User: The target is a G-D-S-L family lipolytic protein from Flavobacteriales.

Target sequence: MKRYVCLFILVFMTACNGNKKQVVFLGDSITQSGRTLEFGFINLLEESVDSERFNLIGKGVSGDKVSDLLVRYENDVLAQNPDIVFIYIGINDVWHTYDLGKGSDIDFYEKGLRKIIADIKRRGSKIVLCTPTVIGESLTFEDELESKRDRELDAFSGVVRNLSSEFNTELLDLRTIFKDYLIENNKNNSYQDFLTNDGVHLNEAGNKLVAENMLNYIN

Starting minibinder: KQTQEEYKEQQAAATAQKAEYKAQLAVLDQLLKENPGSPPSGPLGRARKSVEDQKEALYKKYF

The predicted pose of the binder on its target:
């Protein structure tokens, strides 16, 4: 009896993936820290959702771009049999162009995301696309390269919005949410310390804002 | 789990190391400009590649 019960449960659990909805968070260092920080946004979500109904799976990796997601999404996302997938990527695709000369051009970013979205949607998952947030919290940038980088991040956010419309996904427009917060609160045009520690990586307030908005999609 | 203060300190240290690599690359770029016959596979080119690879590894770990 005990041996047959264990074997039967194992087969059904691997085939049916249990009773909980699987929620995967695919992204970069911001998503990684969402799980590793005391007040990281995935940990905050875990405190807010019914743990008997939802399993939250962090799949953030520091430094990742769409090219890295193309290598790992089959194992990290598809193999999880997710019900919901948050995709929060694109900061490094822009940032690494200006810092390393090894970012992504916009056509590669679009095509890479398109492939990932199409394959996830074919598996029947709900997709929540997040626009890339900020590189610097300044409302205006005096430096010409920083200003160009900010406009590039706008263009990459446009790619995400267009793909969301094309594939009929949910859209969490985090870039607009962040920019609206900064318009209201960043009166001195400061580069950091409102939602980020360094202009990119989220502080406690940034993690809370992301978690509050993501919670609306975990149902 | 990492505290917010530990994370901020980690990011400050990573930012300082990034600035050091940028300064090293600026010196190497100037040396290459002063030695236009230096091939990419030569000593200056290899030194620059090494610093650039270290900077890239820093980004993969912290950025």

Expert: All structures and outcomes here are computed predictions, with no binding measured experimentally.

User: What does E52L do in the binder's second helix?

Expert: Glu52 has no lasting contact with the target, and the substitution is predicted to be neutral. Leucine finds no partner either, so the parent sequence stays.

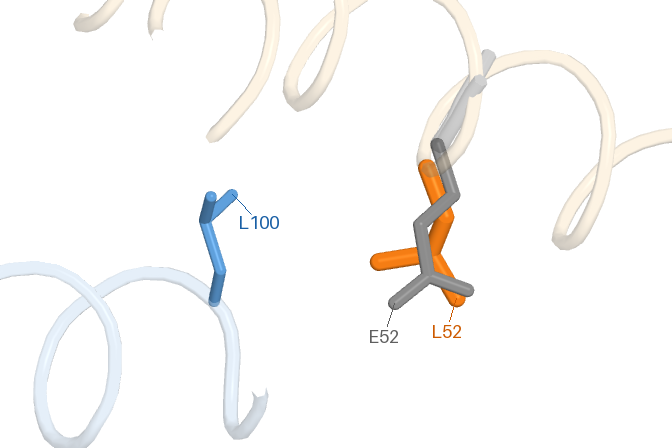
E52L near target Leu100, with the old side chain gray, the new one orange and target residues blue. Here and below, any dashes link polar atoms that lie close in one sampled model; the text goes by what most predictions agree on, which may be fewer bonds.

User: What about K60Q/K61Q, further along that helix?

Expert: Binder Lys60 touches target Gly63 and forms salt bridges with Asp64 and Asp68, while Lys61 hydrogen-bonds through its backbone to target Ser62. The pair is predicted to be harmless but is not kept. Gln61 retains the backbone bond and Gln60 only grazes the target, suggesting those salt bridges contribute little.

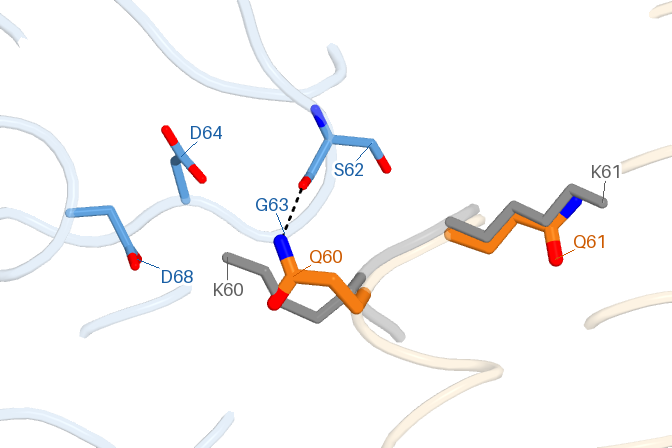
K60Q/K61Q with target Ser62, Gly63, Asp64 and Asp68.

User: And K61Q with E56D?

Expert: Binder Glu56 lies against target Leu100 and pairs with Lys102. The outcome is predicted to be neutral, leaving the parent unchanged. The shorter aspartate loses Leu100 but keeps the salt bridge, which may suffice, and Gln61 again holds target Ser62.

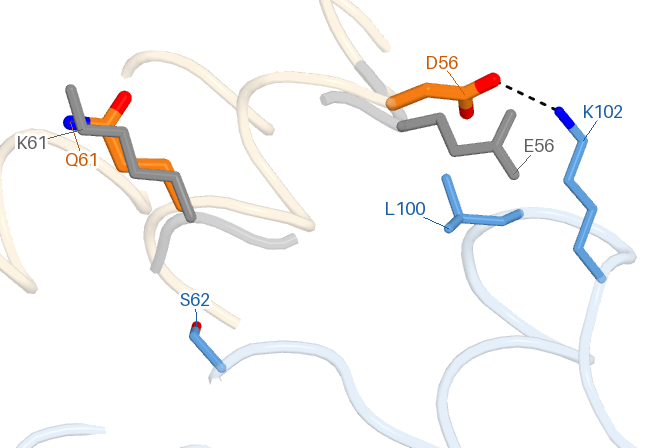
E56D/K61Q with target Ser62, Leu100 and Lys102.

User: How does Q11T/K55L fare?

Expert: Gln11, in the binder's first helix, hydrogen-bonds to target His201. Lys55 touches target Leu100 and bonds to the backbone of Asp99. The pair outperforms the parent in silico and is carried forward. Those hydrogen bonds disappear, as Thr11 meets target Asp198 and Leu55 rests on Leu100. Matching two hydrophobic side chains may help, though neither substitution can be credited alone.

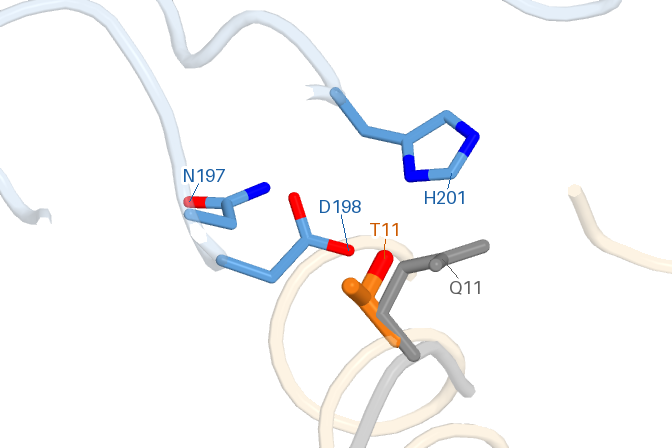
Q11T with target Asn197, Asp198 and His201.

User: What does E52T do to this parent?

Expert: Binder Glu52 now brushes target Leu100 and Lys102. The change is predicted to be harmless and is not adopted. Threonine makes no stable contact, so this position seems peripheral.

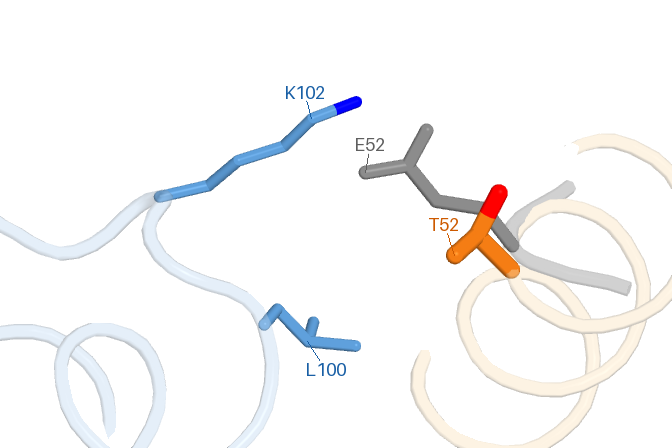
E52T with target Leu100 and Lys102.

User: And K61Q alone?

Expert: Binder Lys61 is only just in reach of target Ser62 here. The step is predicted to be neutral, and the parent stands. Glutamine makes the same faint contact, so the charge appears unimportant.

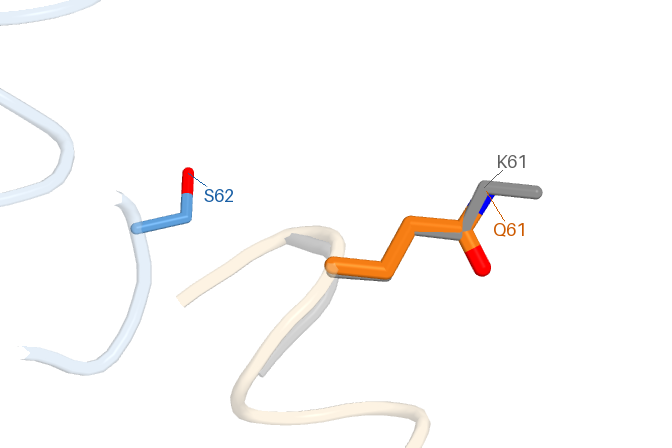
K61Q with target Ser62.

User: What happens with L55P?

Expert: Binder Leu55 rests on target Leu100. Proline there is predicted to be deleterious, so leucine stays. The contact survives, but proline lacks a backbone amide hydrogen and probably distorts the second helix.

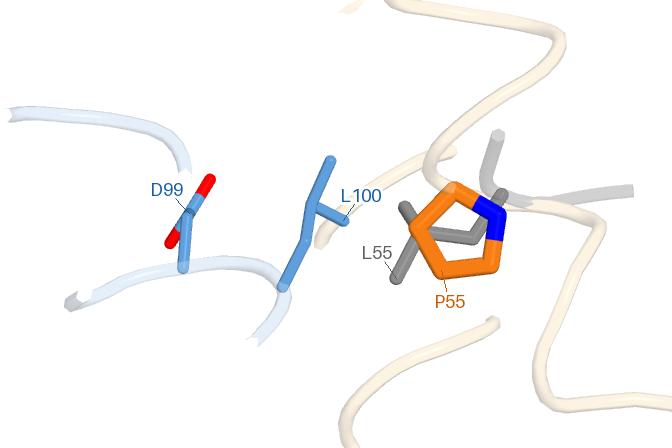
L55P with target Asp99 and Leu100.

User: And Y59L, one turn along?

Expert: Binder Tyr59 touches target Trp95, His96, Asp99 and Leu100, hydrogen-bonding to Asp99. The substitution is predicted to be beneficial and enters the parent sequence. Leucine gives up Trp95 and the hydrogen bond but keeps the rest, while binder Lys22 gains a bond to the backbone of target Tyr98. A smaller, helix-friendly hydrophobic residue may sit more comfortably here.

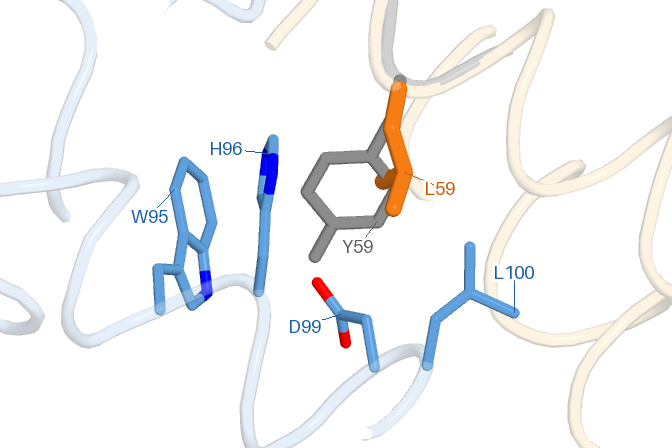
Y59L with target Trp95, His96, Asp99 and Leu100.

User: What comes of T15N/K60Y?

Expert: In this parent, binder Thr15 skims target Asp198, and Lys60 skims target Ser62 and Gly63. Together the substitutions are predicted to be helpful, and both are kept. Asn15 hydrogen-bonds to Asp198, while Tyr60 lies against target Gly63, Asp68 and His96, its hydroxyl suited to the bond it forms with Asp68. Binder Thr11 also shifts from target His201 to Asp198. Firmer contacts at either substituted site could explain the gain.

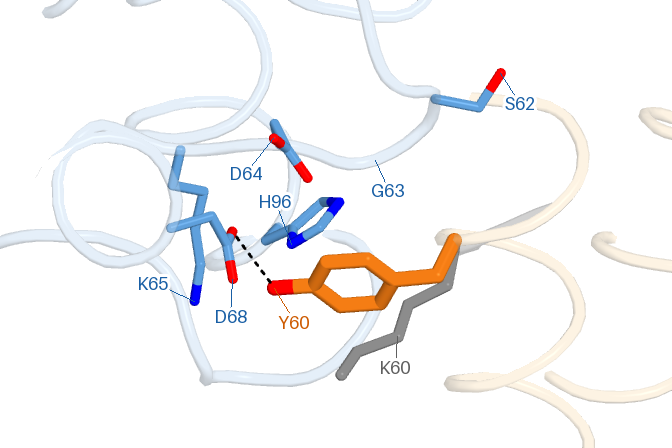
K60Y with target Ser62, Gly63, Asp64, Lys65, Asp68 and His96.

User: How about K1I/K22P?

Expert: The binder's terminal Lys1 touches target Leu37, Glu38 and Asn43, and Lys22 forms a salt bridge with Asp99. This variant underperforms in silico and is dropped. Ile1 keeps only Glu38, Pro22 loses the target, and several other contacts rearrange. The lost contacts or a proline disrupting the first helix could be responsible.

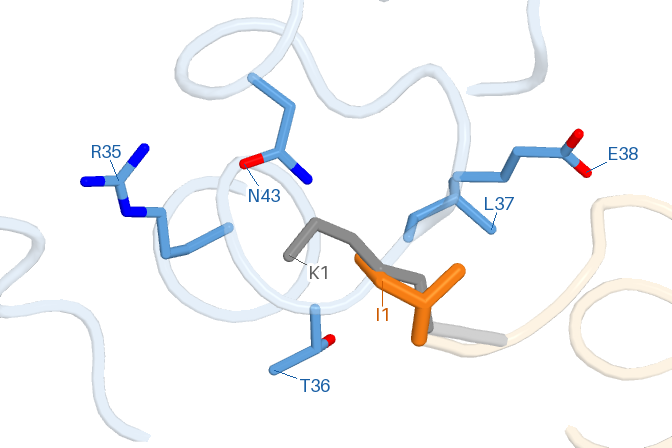
K1I with target Arg35, Thr36, Leu37, Glu38 and Asn43.

User: What does F63W do at the other end?

Expert: Binder Phe63 sits against target Trp95 and His201, its backbone hydrogen-bonding to Ser29 and Asn92. Tryptophan is predicted to be harmful, so phenylalanine remains. All those contacts persist and do not explain the loss, although the larger ring may fit less well.

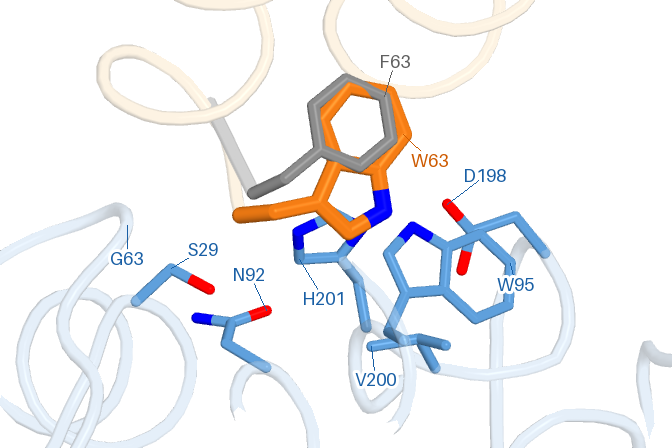
F63W with target Ser29, Gly63, Asn92, Trp95, Asp198, Val200 and His201.

User: And K1H?

Expert: Binder Lys1 lies along target Leu37, Glu38 and Asn43. Histidine is predicted to be neutral and is not retained. It keeps these neighbors, adds Thr36 and hydrogen-bonds to Asn43, so extra contacts at this terminus seem to buy little.

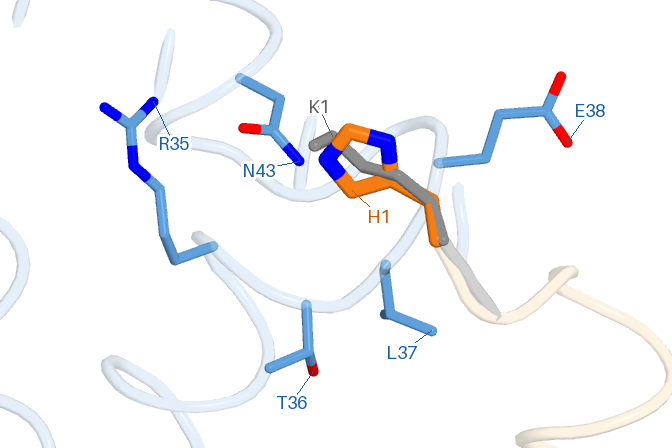
K1H with target Arg35, Thr36, Leu37, Glu38 and Asn43.

User: What is the effect of Y60L?

Expert: Binder Tyr60 contacts target Gly63 and His96 and bonds to Asp68. The substitution underperforms the parent in silico and is discarded. Leucine reaches only Gly63, suggesting that tyrosine's ring and hydroxyl suit this polar patch better than a plain hydrophobic group.

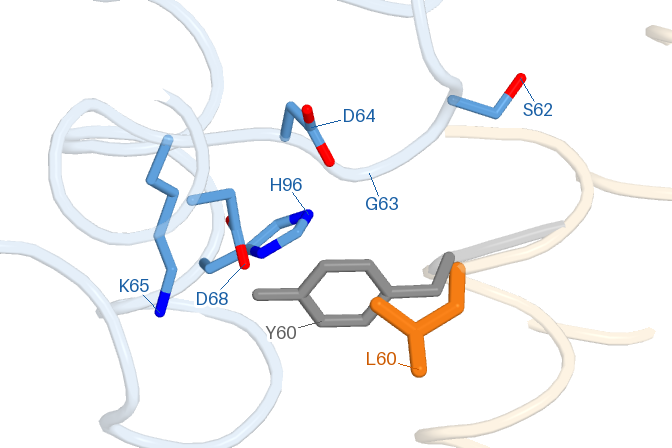
Y60L with target Ser62, Gly63, Asp64, Lys65, Asp68 and His96.

User: What about L59T/F63I?

Expert: Binder Leu59 touches target His96, Asp99 and Leu100, while Phe63 meets Trp95 and His201. The combination is predicted to be strongly deleterious and is set aside. Thr59 loses Asp99. Ile63 keeps both ring neighbors, but its backbone trades Asn92 for His201, and binder Tyr62 loses its backbone bond to His201. The two beta-branched residues may unsettle the binder's tail, with their shares unknown.

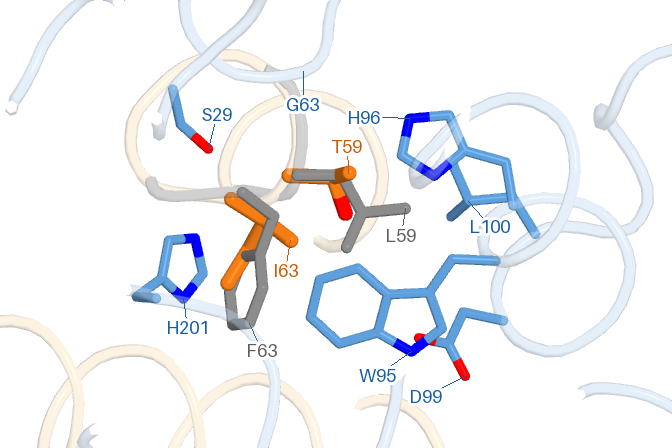
L59T/F63I with target Ser29, Gly63, Trp95, His96, Asp99, Leu100 and His201.

User: And K18F/F63G?

Expert: Lys18, in the binder's first helix, forms a salt bridge with target Asp99, and Phe63 lies against Trp95 and His201. The pair is predicted to be very harmful, so the parent stays. Phe18 touches Asp99 but offers no charge. Gly63 in the binder keeps its backbone bonds without the ring contacts, and Tyr60 loosens against target Asp68. Losing the salt bridge, the ring or both is the likely cause.

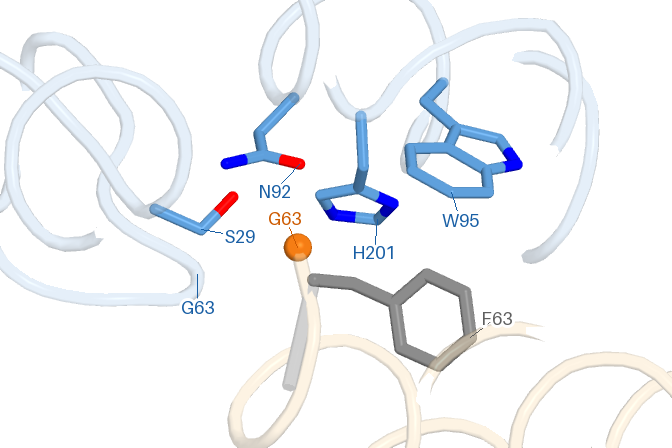
F63G with target Ser29, Gly63, Asn92, Trp95 and His201.

User: How does T11S/K18A turn out?

Expert: Binder Thr11 rests on target Asp198, and Lys18 pairs with Asp99. This step underperforms by a wide margin in silico and is not kept. Ser11 merely brushes target Asn197, Asp198 and His201, and Ala18 loses the target. Both variants lacking Lys18 fare badly, hinting that its salt bridge matters, but each carries another substitution.

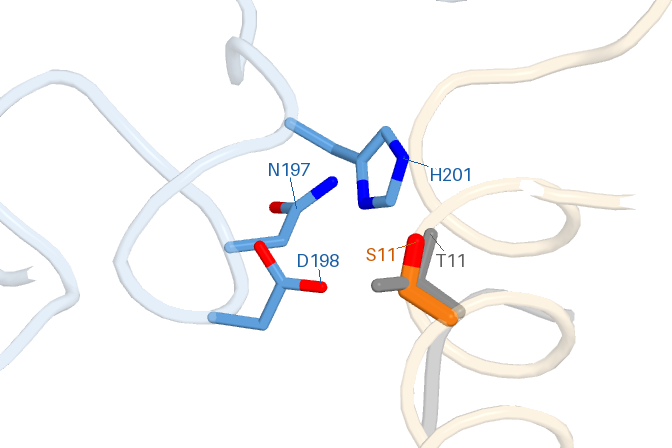
T11S with target Asn197, Asp198 and His201.

User: Which design is best overall?

Expert: The parent carrying Q11T/T15N/K55L/Y59L/K60Y far outperforms the starting design in silico, with a confidently predicted interface.

Its sequence is: KQTQEEYKEQTAAANAQKAEYKAQLAVLDQLLKENPGSPPSGPLGRARKSVEDQLEALLYKYF

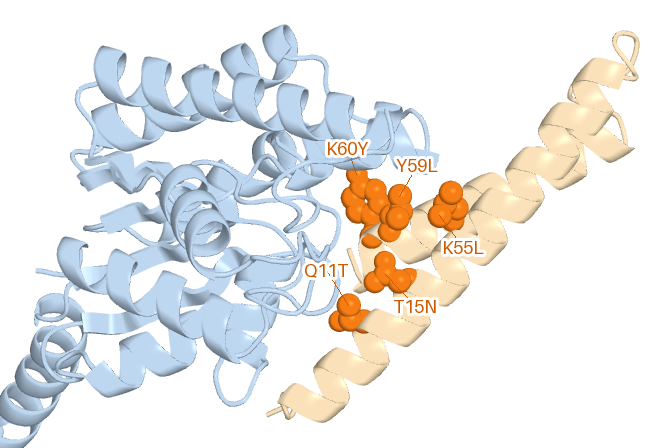
The final complex, with the target pale blue, the binder pale orange and side chains that differ from the start as orange spheres.

User: What does this target want from a binder?

Expert: The predictions favor leucines at binder positions 55 and 59 against target Leu100, tyrosine at 60 reaching Asp68 and His96, and phenylalanine at 63 against Trp95 and His201. The tail's backbone adds hydrogen bonds to target Ser29, Asn92 and His201.

On the binder's first helix, they favor small polar Thr11 and Asn15 by target Asp198, and positive Lys18 and Lys22 by Asp99, although these are tested only in pairs. Binder Gln2, Tyr7 and Lys8 also make contacts, including Lys8's salt bridge to target Asp193, but go untested. Binder positions 52 and 61 tolerate the replacements tried, as do 1 with histidine and 56 with aspartate.

The predictions argue against proline within the helices, leucine at 60 and tryptophan at 63. With less certainty, they also disfavor shrinking the ring at 63 or removing the positive charges facing target Asp99.